Researcher: The target is a glutathione S-transferase N-terminal domain-containing protein from Sphingomonadaceae: MNMSEFRPVLYLKASCPFCLKVAAFLCEADLLDGCDMREFWPGDEREQPIRAELAAHLETVTLPAMQYAPDAYMTESDAIIQHFAEQSGIDPDALPFFQYVVSGPMRRMREQFMEIRRLSQEAVPVA

The starting minibinder has 81 residues: NLEVQRDFLIENPFFIAQKGDKELEDFARRQGKSEEFIRLAKEFLEAVRQGRVEEAVASLSEEELRDVALFFVDLAEADSQ

Where do they meet?

Modeller: Binder helices 1 and 5 lie against a target helix bearing hydrophobic F113 and I116 between positive R108 and R117. The binder's tail reaches target K13, F18 and L63. None of these binders has been made or assayed; all structures and outcomes are predictions.

Researcher: With the start as the reference, what do N1D, E23Y, V73R and D79E do?

Modeller: Binder N1 has no lasting contact, E23 and D79 form salt bridges with target K13, and V73 rests on target F113, I116 and R117. Predicted binding is greatly reduced, with no reliable pose. Arginine beside target R117 may be unfavorable, but no mutation is isolated.

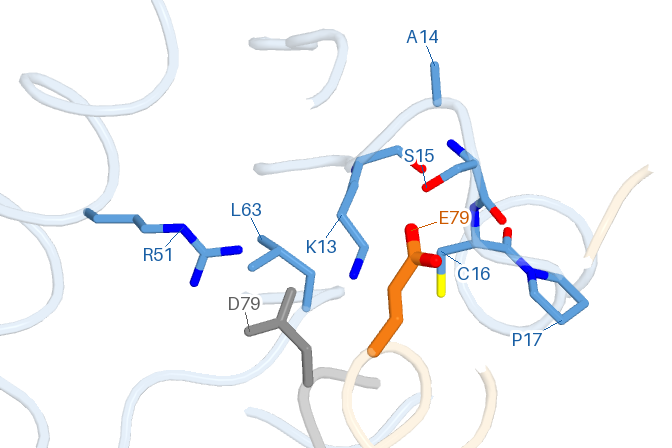
D79E is overlaid on the earlier pose near target K13, R51 and L63, with the old side chain gray, the new orange and target residues blue. Here and below, any dashes link polar atoms that lie close in one sampled model; the text goes by what most predictions agree on, which may be fewer bonds.

Researcher: What about Q18D, V73E, D79E and S80E?

Modeller: Besides the V73 and D79 contacts, this involves binder Q18 on target S15 and W41, and binder S80 on target C16 and F18. The variant comes out behind in the prediction. Its placement is uncertain, though either charge at 73 plausibly suits the hydrophobic patch poorly.

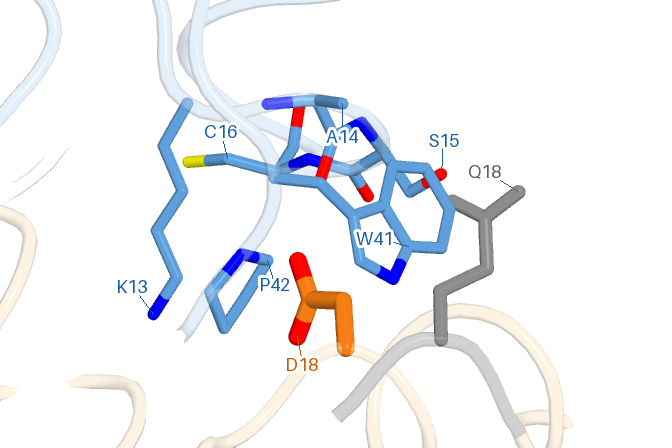
Q18D is shown with target K13, S15 and W41.

Researcher: And K19E alone?

Modeller: Binder K19 sits near target K13, positive against positive. Predicted binding is improved, and this becomes the reference. E19 forms a salt bridge with that lysine, although binder D7 loses its bridge to target R108. Relief of repulsion is a likely reason.

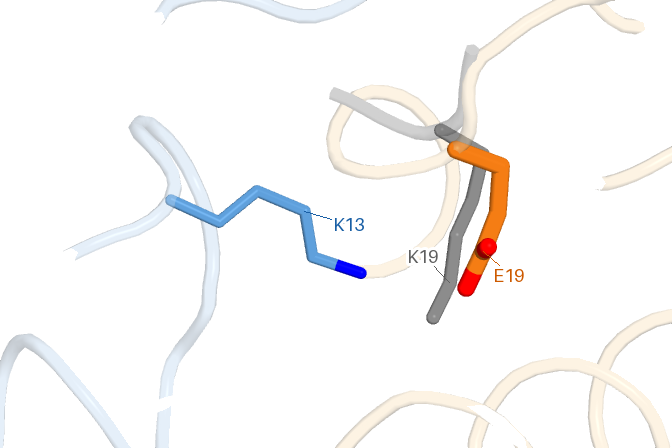
K19E appears beside target K13, with the old binder laid onto the new pose.

Researcher: How do F14Y, E19W, R49K and A78R fare?

Modeller: Binder E19 pairs with target K13, while F14, R49 and A78 only graze the target. The modelled interface deteriorates. W19 merely brushes target K13 and P42, the others add no firm contact, and binder E23 stops resting on target R51. Tryptophan may be too bulky here.

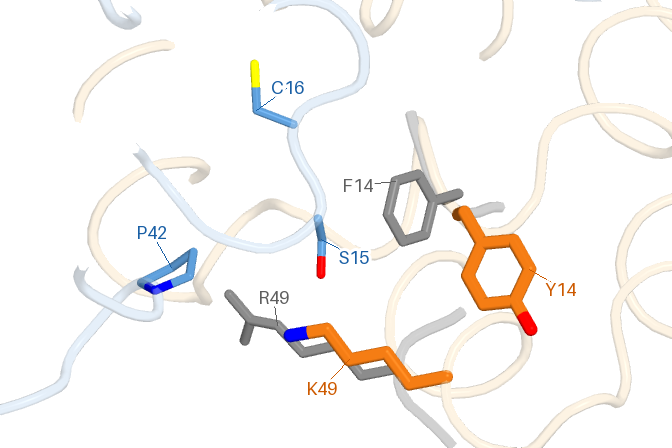
F14Y and R49K are shown with target S15, C16 and P42.

Researcher: Take F15S, A17M, E23K and A69L.

Modeller: Binder F15 lies on target P17 and M109, E23 now bridges to target R51, and both alanines are peripheral. This step falls far behind in the prediction. With no dependable pose, I can only infer that losing the ring and facing arginine with lysine are costly.

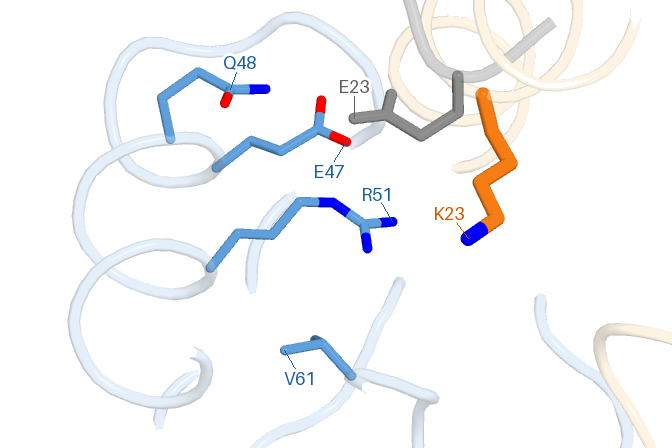
E23K is overlaid on the earlier pose near target E47, Q48 and R51.

Researcher: What happens with V4F, G20I, E77Q and Q81E?

Modeller: Binder V4 contacts target Q112, E115 and I116, and G20 skims target P42. Binder E77 pairs with target R117, and Q81 makes backbone hydrogen bonds to target L63 and S77. Predicted binding is sharply reduced. The pose is unresolved, so crowding by the larger side chains is only a guess.

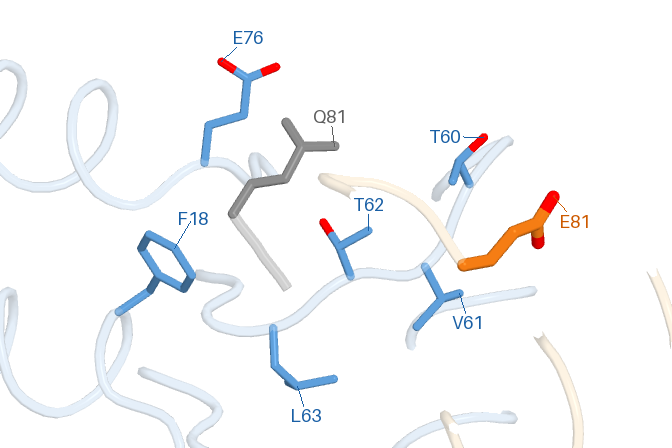
Q81E is overlaid on the earlier pose near target T62, L63 and E76.

Researcher: And P13A, A76L, E77M and S80D?

Modeller: In the reference, binder P13 and A76 lack stable contacts, S80 touches lightly, and E77 meets target F113 and R117. The modelled interface improves, and all four mutations carry forward. Binder L76 reaches target F113, M77 lies against target F18, F113 and R117, and D80 bridges to target K13; A13 stays uninvolved. Added hydrophobic contact and the new charge pair may both contribute.

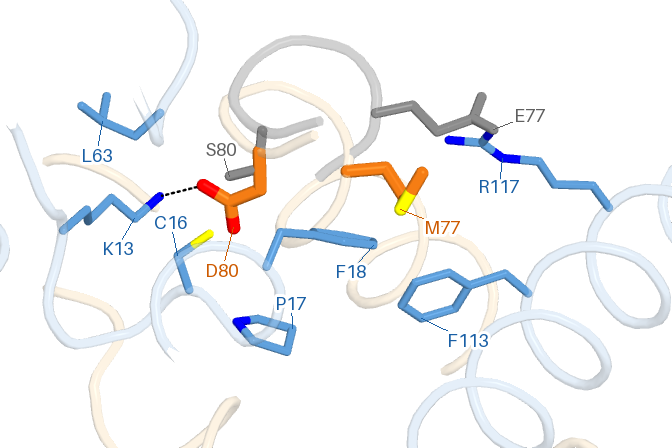
S80D and E77M are shown with target K13, F18, F113 and R117.

Researcher: What follows from E11Y, N12W, D74I and M77G?

Modeller: Binder E11 and D74 pair with target R108 and R117 respectively, N12 hydrogen-bonds to target Q112, and M77 covers the two target phenylalanines. The variant is predicted to bind far more weakly. Both new aromatics find contacts, but the two salt bridges vanish and glycine hardly reaches the rings, which probably outweighs those gains.

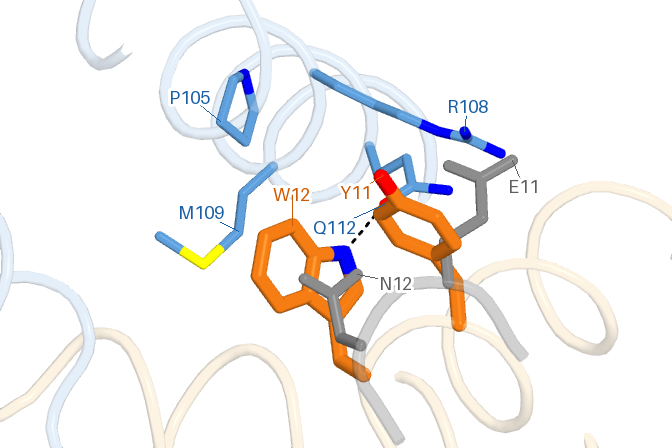
N12W and E11Y appear with target P105, R108, M109 and Q112.

Researcher: Consider Q18S, G20L, D74E and M77T.

Modeller: Binder Q18 rests on target S15 and W41, G20 is near target P42, and D74 and M77 hold the contacts just described. Predicted binding is reduced. E74 keeps the salt bridge and L20 meets target P42, but S18 loses target W41 and T77 loses target F18. The shorter side chains may cover too little.

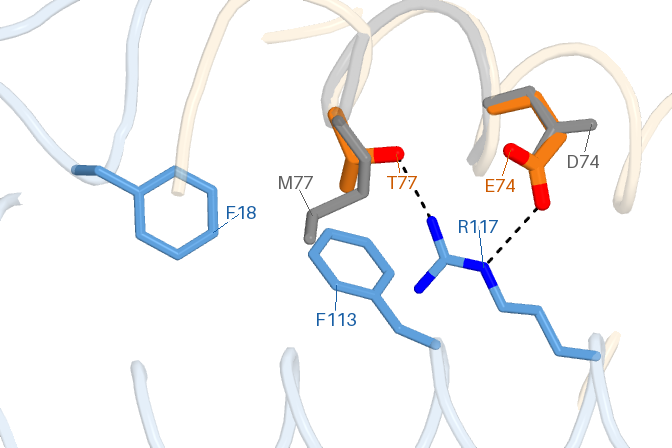
M77T and D74E are shown with target F18, F113 and R117.

Researcher: What does K42R do?

Modeller: Binder K42 has no persistent target contact. Predicted binding is essentially unchanged, so the reference stays. Arginine keeps the charge and likewise finds no partner.

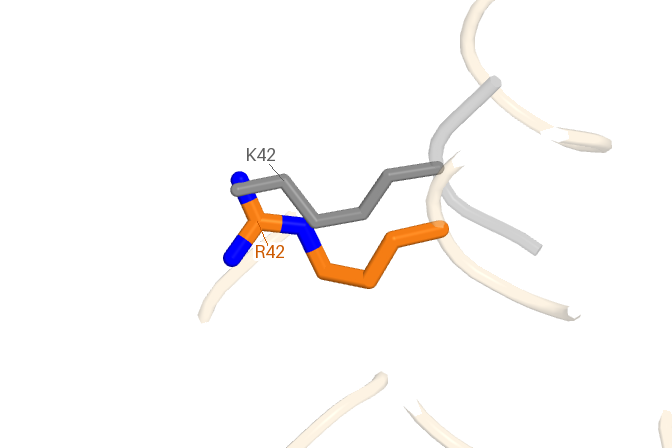
K42R is shown with no target residue close enough to draw.

Researcher: And D7E, E11D, M77E and A78E?

Modeller: Binder D7 and E11 both currently bridge to target R108, M77 lies on the aromatic patch, and A78 grazes target T62. The result is inferior by the score. E7 keeps its bridge and E77 gains one to target R117, but the shorter D11 loses target R108, and binder D80 loses target K13. Placement of the acids seems to matter more than their number.

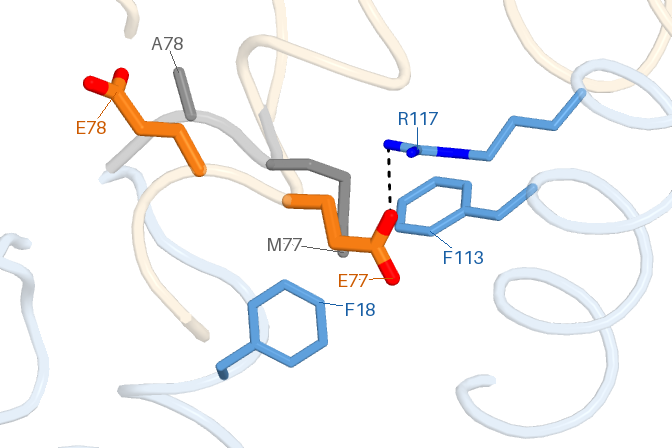
M77E and A78E appear with target F18, F113 and R117.

Researcher: How about N1S, E19M, R52K and E54K?

Modeller: Of these binder residues, only E19 engages the target, through its bridge to K13. This step comes out ahead in the prediction and becomes the reference. M19 only brushes target S15 and P42, and the other three remain uninvolved. Binder E23 now pairs with target K13, while binder F15 gains target M109 and L76 gains target P17, though some other contacts lapse. The cause is unclear, but position 19 apparently need not be acidic.

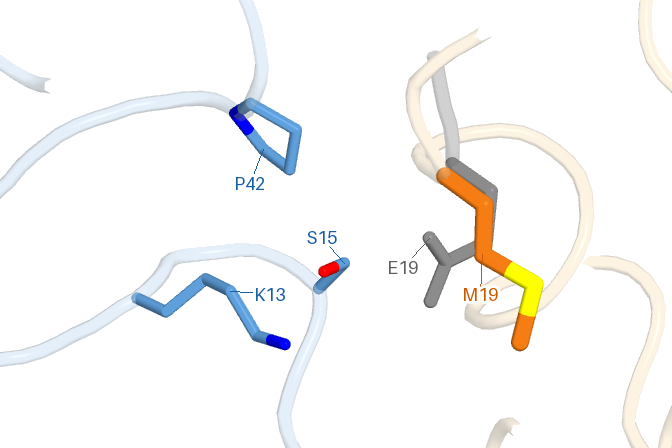
E19M is shown with target K13, S15 and P42.

Researcher: What about L76F alone?

Modeller: Binder L76 sits against target P17 and M109. The prediction is about level, and leucine stays. F76 contacts target P17 and F113, while binder M77 trades target F18 and M109 for R117, suggesting a rearrangement without net gain.

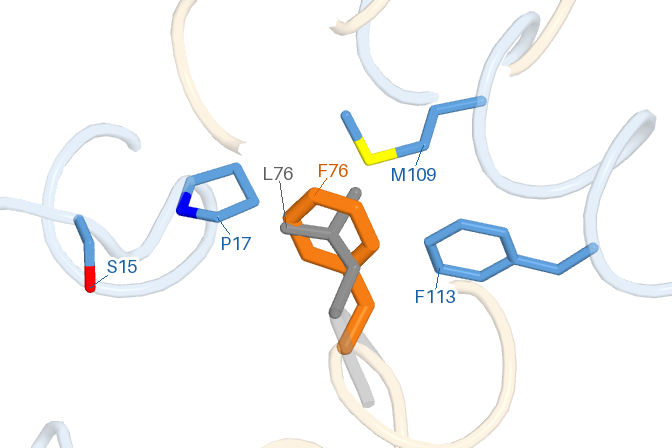
L76F appears with target P17, M109 and F113.

Researcher: Take N12L, F15K, Q18F and D79W.

Modeller: Binder N12 now touches only lightly, F15 nestles among target C16, P17, L20 and M109, and Q18 meets target S15 and W41. Binder D79 holds target K13, T62 and L63. Predicted binding is greatly reduced, and no trustworthy pose emerges. A charge in the hydrophobic site and loss of the aspartate are plausible causes.

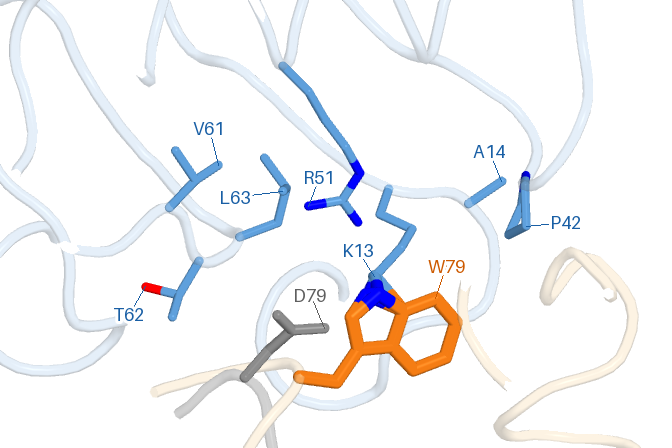
D79W is shown with target K13, T62 and L63.

Researcher: And Q5F, F8S, Q18D and D74F?

Modeller: Binder Q5 skims target I116 and L119, F8 lies on target Q112 and I116, Q18 on target S15 and W41, and D74 pairs with target R117. The modelled interface deteriorates markedly. Both new phenylalanines find packing and D18 keeps its neighbors, but S8 loses target I116 and the bridge at 74 disappears. Those losses probably dominate.

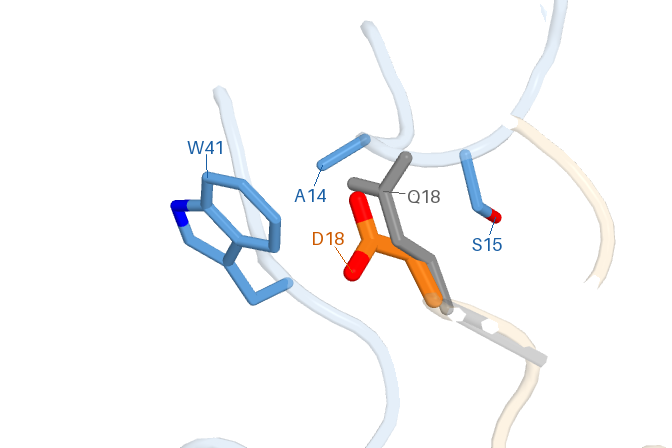
Q18D appears with target A14, S15 and W41.

Researcher: What do E11L, F15W, A69S and D74A give?

Modeller: Binder E11 and D74 hold target R108 and R117, F15 fills its hydrophobic site, and A69 grazes target I116. This variant is far inferior by the score. Both salt bridges go, and W15 retains only target P17 and L20. Removing the arginines' partners is a likely cost, perhaps compounded by a poorer ring fit.

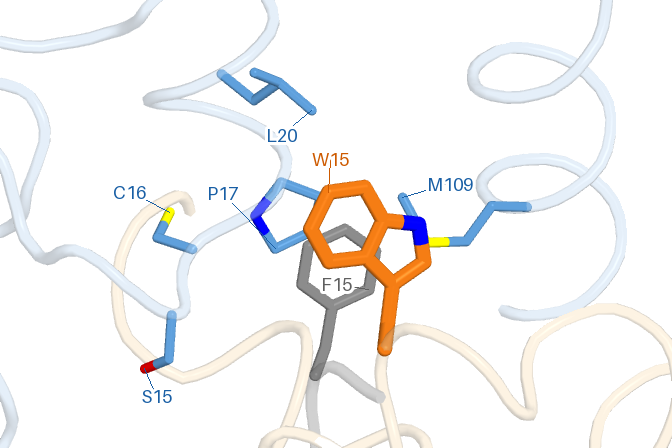
F15W is shown with target C16, P17, L20 and M109.

Researcher: How do V73F, D74Y, D79V and Q81W fare?

Modeller: Binder V73 rests on target F113 and I116, D74 and D79 bridge to target R117 and K13, and Q81 now makes only glancing contact. The design is predicted to bind much more weakly. F73 and Y74 meet target F113, and W81 meets target T62, but both bridges and the hydrogen bonds at 79 are gone. Extra bulk seems a poor substitute for these polar contacts.

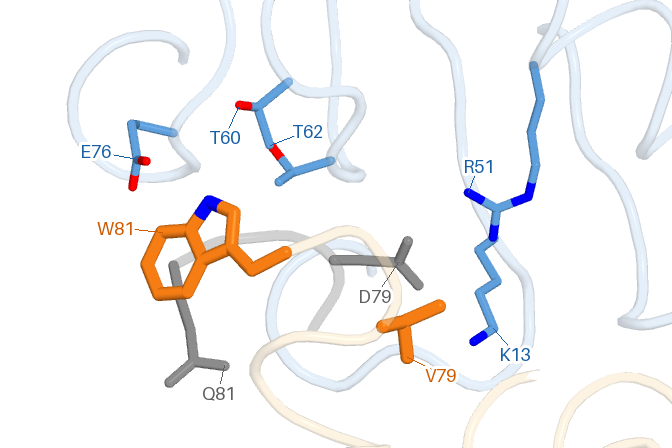
D79V and Q81W appear near target K13, T62 and E76, with the old binder laid onto the new pose.

Researcher: Which design is best overall?

Modeller: The one carrying N1S, P13A, K19M, R52K, E54K, A76L, E77M and S80D. It comes out far ahead of the start in the prediction, with a confidently modelled interface: SLEVQRDFLIENAFFIAQMGDKELEDFARRQGKSEEFIRLAKEFLEAVRQGKVKEAVASLSEEELRDVALFFVDLLMADDQ

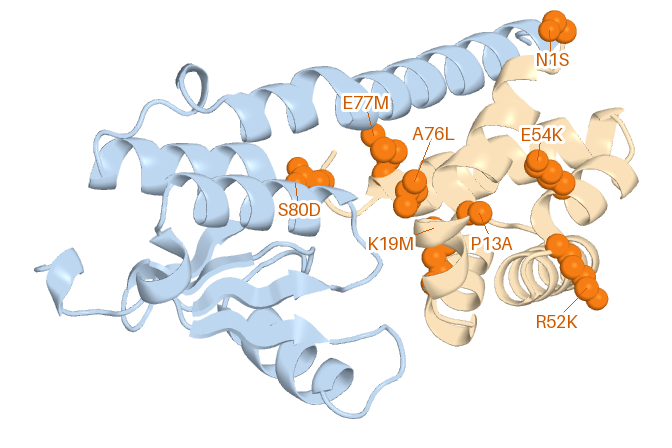
The whole final complex shows the target pale blue, the binder pale orange and side chains that differ from the start as orange spheres.

Researcher: What does this target want from a binder?

Modeller: The predictions favor hydrophobic packing bordered by well-placed acids. Binder V4, F8, L70 and V73 cover the target helix around I116. Binder F15 and L76 sit on target P17 and M109, with phenylalanine also tolerated at 76, and M77 spans target F18 and F113. Binder Q18 rests on target W41, and D80 hydrogen-bonds to target S77.

They also favor acids at binder 11 for target R108, at 74 for target R117, and at 23 and 79 for target K13. They disfavor lysine at binder 19 and, less certainly because the mutations come in groups, charge at 15 or 73, small residues at 8, 15 or 77, and hydrophobic replacements for the acids at 11, 74 and 79.